The surface this nanobody covered centred on a cysteine-bearing loop of its target, an archaeal DUF1922 domain-containing protein, and extended to a neighbouring loop and residues near the C-terminus.

Target sequence: MVEYYVITCPYCGEYLACKVGARTKTCTLCGRRFEVRKARILRKVRDGREASIIIRYLKAKKAGISEQLYGKGGSEHHV

Starting nanobody: QVQLVESGGGSAQPGGSLRLSCAVSGSIFRLKGMGWFRQAPGKQRELVARIHADDGEINYADSVKGRFTISRDNGWNTVYLQSNSLKPEDSAVYYCNVHSLDERTGEHYFYWGQGTQVTVSS

Numbering runs sequentially along each chain, without an antibody scheme. All structures and effects here were computed, with the modelled interface being judged, and none was measured. Each mutant was compared with the reference, meaning the best design up to that point.

The first mutant was F29M/F110A. The binder's Phe29, in CDR1, had no lasting target contact, while Phe110 in CDR3 rested against the target's Cys12 and Leu29. Predicted affinity fell, and the mutant could not be placed reliably on the target. Stripping the ring from a hydrophobic contact was the likelier cause, though the edits were not separated.

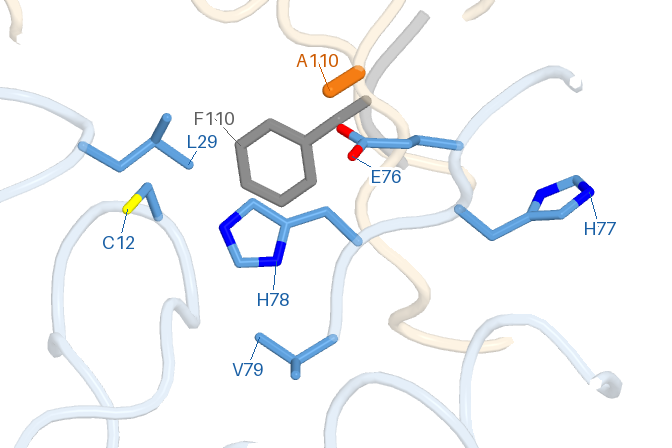
F110A near the target's Cys12, Leu29 and His77, with the old side chain gray, the new one orange and target residues blue. Here and below, any dashes link polar atoms that lie close in one sampled model; only those that persist from model to model count as bonds in the text.

E107R/Y111K put positive charges into CDR3, where Glu107 had grazed the target's Lys62 and Tyr111 had brushed Ser75 and Glu76. Predicted binding was essentially unchanged, so the reference stayed. Neither new side chain held a steady contact, suggesting that little was lost or gained at these then marginal positions.

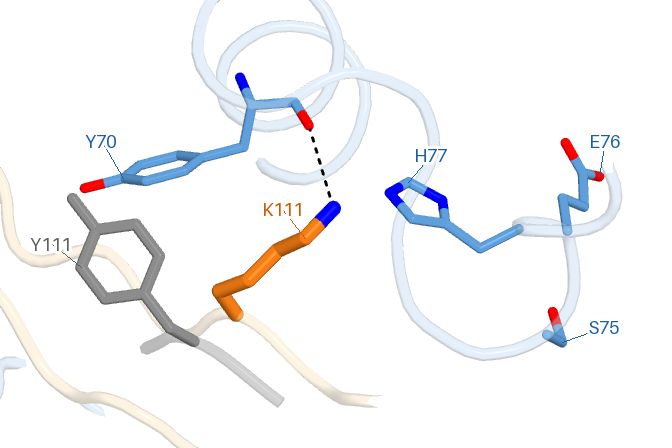
Y111K beside the target's Tyr70, Ser75, Glu76 and His77.

R50Q replaced a CDR2 arginine that lay against the target's Cys30. The edit was predicted to impair binding and left no trustworthy pose. Glutamine is shorter and uncharged, so it may have lacked the reach or the charge this site needed.

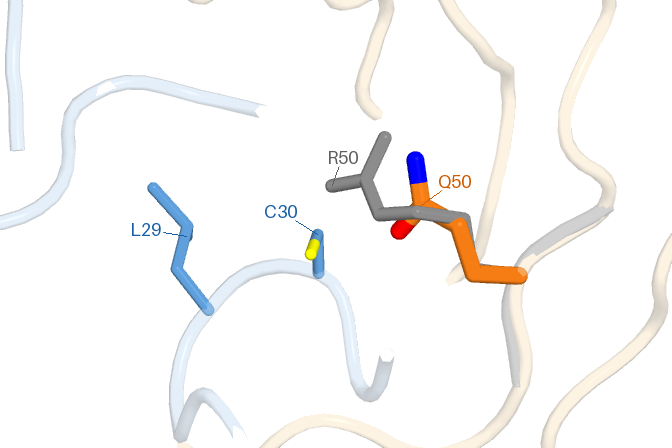
R50Q, overlaid on the reference pose, by the target's Leu29 and Cys30.

In CDR3, H108N exchanged a histidine touching the target's Cys12 for a smaller polar residue. Predicted affinity held about level, and the edit was not kept. The mutant's placement was uncertain, however, making this weak evidence that asparagine could stand in for the ring.

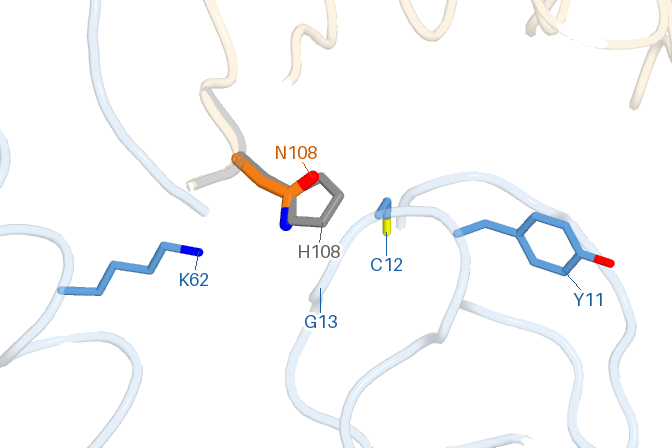
H108N, overlaid on the reference pose, near the target's Tyr11, Cys12 and Gly13.

D55E/F110W enlarged Asp55 in CDR2, which formed a salt bridge with the target's Arg32, and Phe110, which sat on Cys12 and Leu29. Predicted affinity dropped, and no dependable pose emerged. Both edits preserved chemical character, so fit may have mattered: a longer acid could misalign the bridge, or an indole could crowd the space that phenylalanine filled.

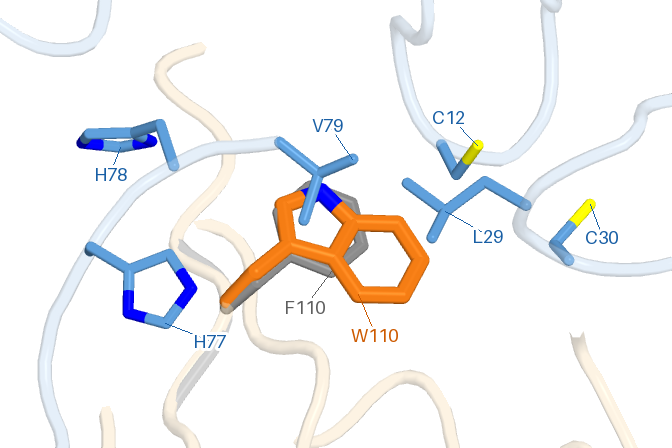
F110W, overlaid on the reference pose, among the target's Cys12, Leu29, Cys30 and His77.

Next came H52F/T105Y. His52 in CDR2 hydrogen-bonded to the backbone of the target's Cys30 and leaned on Arg32, whereas Thr105 in CDR3 had no steady partner. The pair was predicted to improve binding and became the reference. Phe52 lay across Cys30, Gly31 and Arg32, while Tyr105 contacted Leu69 and Tyr70 and hydrogen-bonded to the Leu69 backbone. Elsewhere, the binder's Asp54 gained a salt bridge to Arg32 and Tyr109 met His77, though His99 lost its packing on Cys12. Broader coverage probably outweighed the lost histidine hydrogen bond, but neither edit could be credited alone.

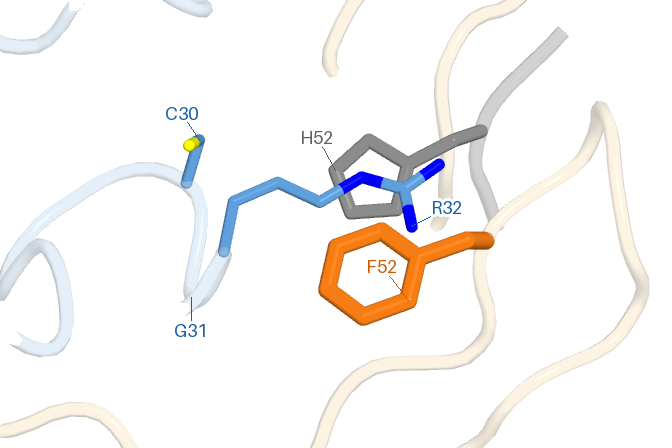
H52F against the target's Cys30, Gly31 and Arg32.

Y109I removed a CDR3 ring that contacted the target's Tyr70, Ser75 and His77 and hydrogen-bonded to His77. Predicted affinity rose, and the edit was carried forward. Ile109 only skimmed His77, and the binder's Tyr105 lost its packing on Tyr70, so the contacts did not explain the gain.

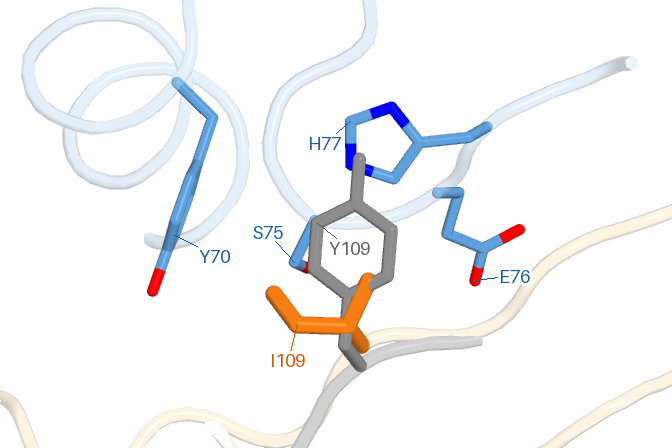
Y109I near the target's Tyr70, Ser75, Glu76 and His77.

F52L/H108Y altered the binder's Phe52, which covered the target's Cys30 through Arg32, and His108, which touched Cys12 and now hydrogen-bonded to the Tyr11 backbone. Predicted affinity fell sharply, with no reliable pose. Leucine lacks a flat face to lay over a loop, and tyrosine might have been too long to preserve the hydrogen bond; either could have been responsible.

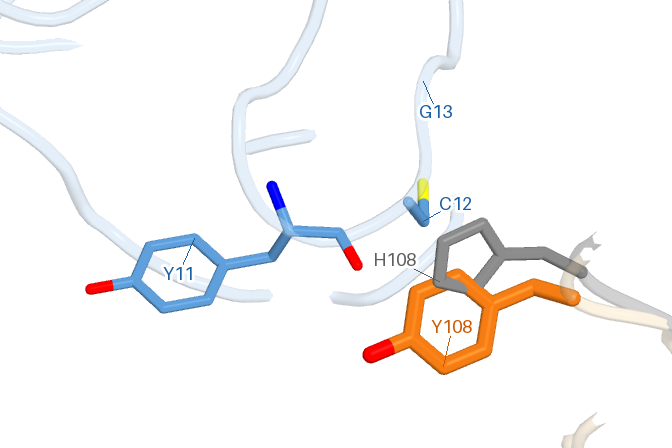
H108Y, overlaid on the reference pose, beside the target's Tyr11, Cys12 and Gly13.

D54E/S100A involved Asp54 in CDR2, by then only just reaching the target's Arg32, and Ser100 in CDR3, which had no stable contact. This mutant was predicted to improve binding and took over as the reference. Glu54 remained marginal and Ala100 found no partner, but the binder's Asp102 now packed against Tyr70, while His108 lost its bond to the Tyr11 backbone. An indirect adjustment of CDR3 was plausible, though unproven.

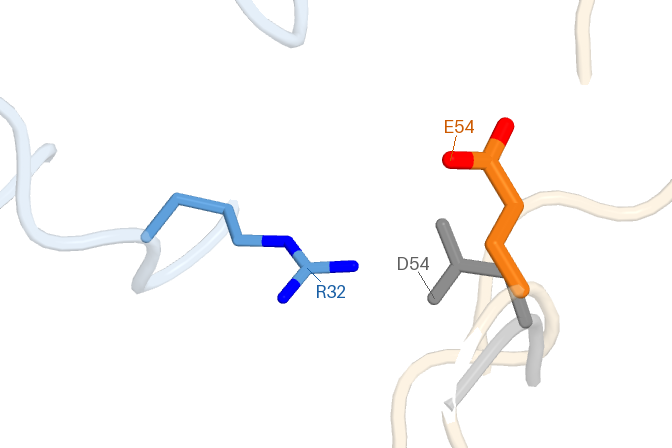
D54E next to the target's Arg32.

N59H replaced a CDR2 asparagine that hydrogen-bonded to the backbone of the target's Gly31. Predicted affinity barely moved, and the reference was retained. His59 rested on Gly31 instead, apparently an even trade of hydrogen bonding for packing. The binder's Tyr105 regained Tyr70, while Glu107, Ile109 and Trp112 lost contact with Leu69, Tyr70 and Leu29, respectively.

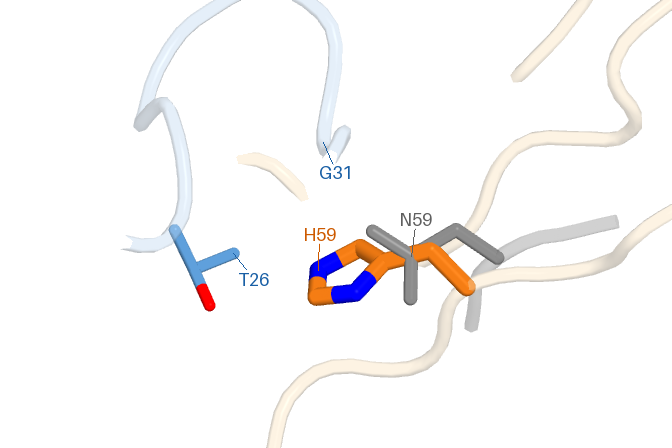
N59H by the target's Thr26 and Gly31.

Y111T shortened a CDR3 residue that had come to lie against the target's His77. The edit was predicted to impair binding severely. Thr111 hydrogen-bonded to Ser75, but the binder shifted: Asp102 lost its hydrogen bond and packing with Tyr70, framework Leu4 left Val79, and Glu107 formed hydrogen bonds to Tyr70 and His77. The ring seemed to steady this later pose, a role it may not have had when lysine was tolerated here.

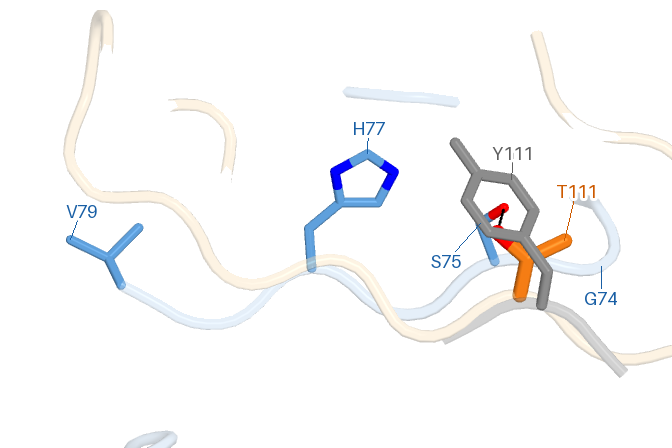
Y111T near the target's Gly74, Ser75, His77 and Val79.

N59H/H99W revisited Asn59, with its bond to the target's Gly31 backbone, and changed His99 in CDR3, which lightly touched Tyr11, Cys12 and Cys30. Predicted affinity rose, and both edits entered the reference. His59 again sat on Gly31, and Trp99 packed against the residues histidine had only grazed. Since N59H alone was neutral on the same background, the larger indole probably supplied the gain by filling space between the target's loops. The binder's His108 recovered its Tyr11 bond and Tyr105 met Tyr70, although Glu57 lost its salt bridge to Arg32, and Leu4 and Glu107 left Val79 and Leu69.

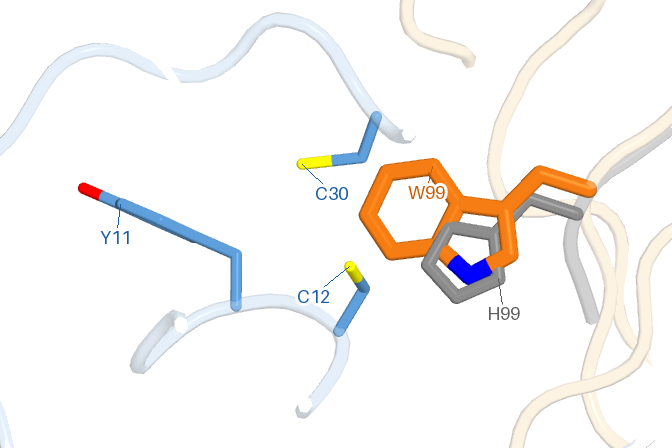
H99W against the target's Tyr11, Cys12 and Cys30.

R50F/D102I swapped charged residues for hydrophobic ones. The binder's Arg50 now hydrogen-bonded to the backbones of the target's Leu29 and Cys30, while Asp102 in CDR3 bonded to Tyr70 and contacted His77. A large fall in predicted affinity followed, and the pose became unreliable. Neither replacement could form those side-chain hydrogen bonds, a likely cost that could not be divided between them.

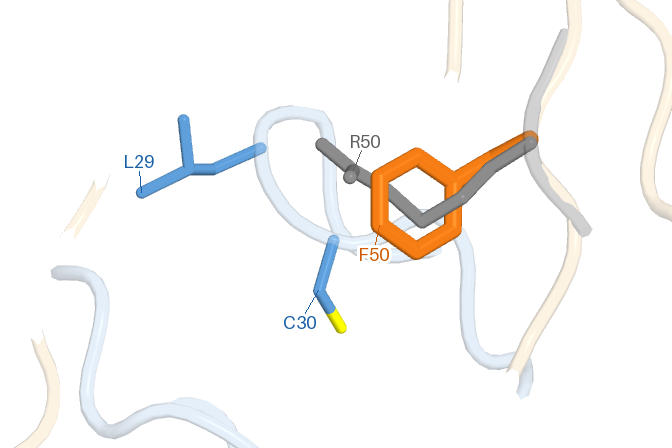
R50F, overlaid on the reference pose, by the target's Leu29 and Cys30.

F52I/D55G changed the CDR2 residues around the target's Arg32: Phe52 covered it along with Cys30 and Gly31, and Asp55 paired with its charge. Binding was predicted to be much weaker, and no convincing placement was found. Glycine removed the salt bridge, and isoleucine, like leucine earlier, offered no aromatic face. Both aliphatic edits had companions, so the case for a ring remained suggestive.

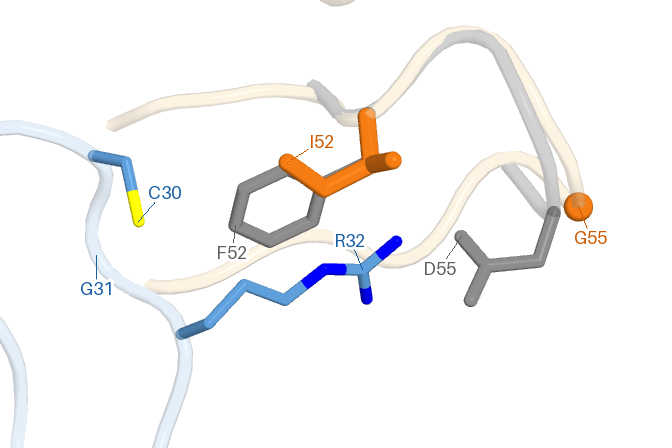
F52I/D55G, overlaid on the reference pose, near the target's Cys30, Gly31 and Arg32.

R30K was a conservative edit to the binder's Arg30, a CDR1 residue without a persistent target contact. It was predicted to improve binding and joined the reference. Lys30 had no steady contact either, leaving the gain unexplained by the interface.

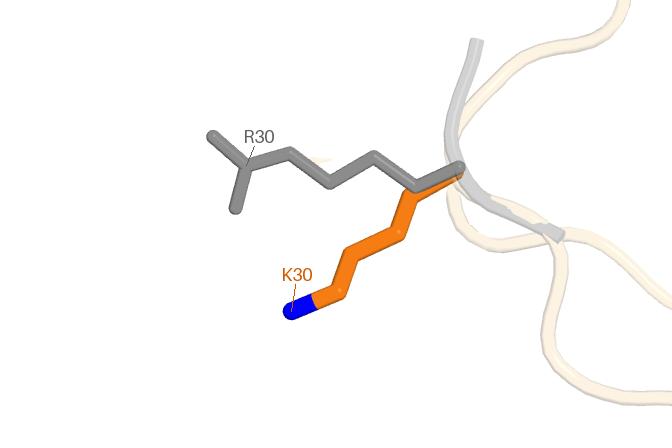
R30K, with no target residue close enough to be drawn.

R50Q was then tried on this reference, where the binder's Arg50 lay on the target's Cys30 and bonded to the Leu29 and Cys30 backbones. Predicted affinity fell steeply, again without a credible pose. Arginine's long reach and ability to donate hydrogen bonds to neighbouring carbonyls would explain why neither glutamine nor phenylalanine served.

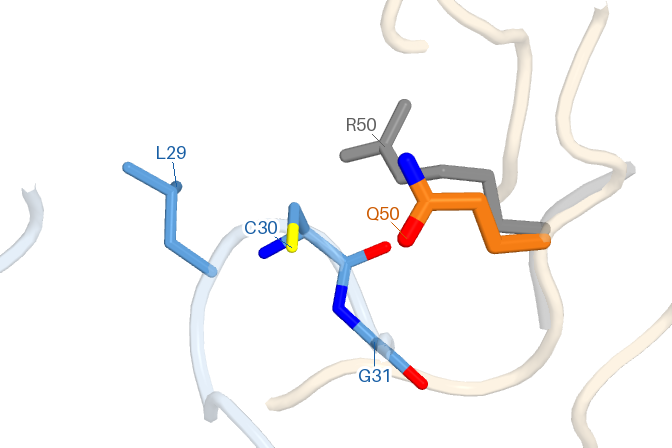
R50Q, overlaid on the reference pose, beside the target's Leu29, Cys30 and Gly31.

E107L made a CDR3 residue hydrophobic where glutamate now lay against the target's Leu69 and Tyr70. The edit was predicted to impair binding greatly. Leu107 kept contact with Tyr70 but not Leu69. This partly exposed site may have preferred a long side chain with a polar tip, consistent with the earlier tolerance of arginine, though that was on a different background.

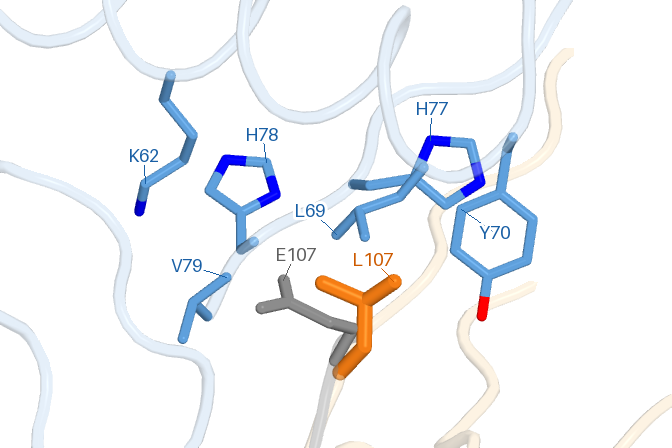
E107L near the target's Lys62, Leu69, Tyr70 and His77.

The best design overall carried R30K/H52F/D54E/N59H/H99W/S100A/T105Y/Y109I. It had a confidently modelled interface and was predicted to bind far better than the starting nanobody.

Final sequence: QVQLVESGGGSAQPGGSLRLSCAVSGSIFKLKGMGWFRQAPGKQRELVARIFAEDGEIHYADSVKGRFTISRDNGWNTVYLQSNSLKPEDSAVYYCNVWALDERYGEHIFYWGQGTQVTVSS

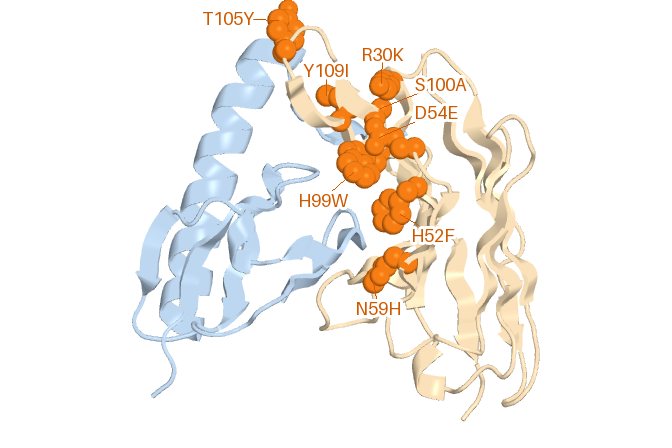
The final complex, with the target pale blue, the binder pale orange and side chains that differ from the start as orange spheres.

Overall, the predictions favored a binder that gripped the target's Leu29 to Arg32 loop with both polar and aromatic groups. That meant arginine at binder position 50 for the backbone, aspartate at 55 for Arg32, and probably phenylalanine at 52 across the loop, with asparagine or histidine acceptable at 59. Around the target's Tyr11, Cys12, Leu29 and Cys30, they favored rings: Trp99, His108 and Phe110, supported by framework Phe37 and Trp112 on Leu29. Toward the target's Leu69, Tyr70 and His77, the preferred set was Asp102 for hydrogen bonding, Tyr105 and Glu107 for packing, isoleucine rather than tyrosine at 109, and Tyr111 retained.

The clearest things to avoid, judging by single edits, were glutamine at 50 and, in the later designs, leucine at 107 and threonine at 111. Paired edits also argued, less firmly, against aliphatic residues at 52, replacing Asp55 or Asp102, tyrosine at 108, and making Phe110 either smaller or larger.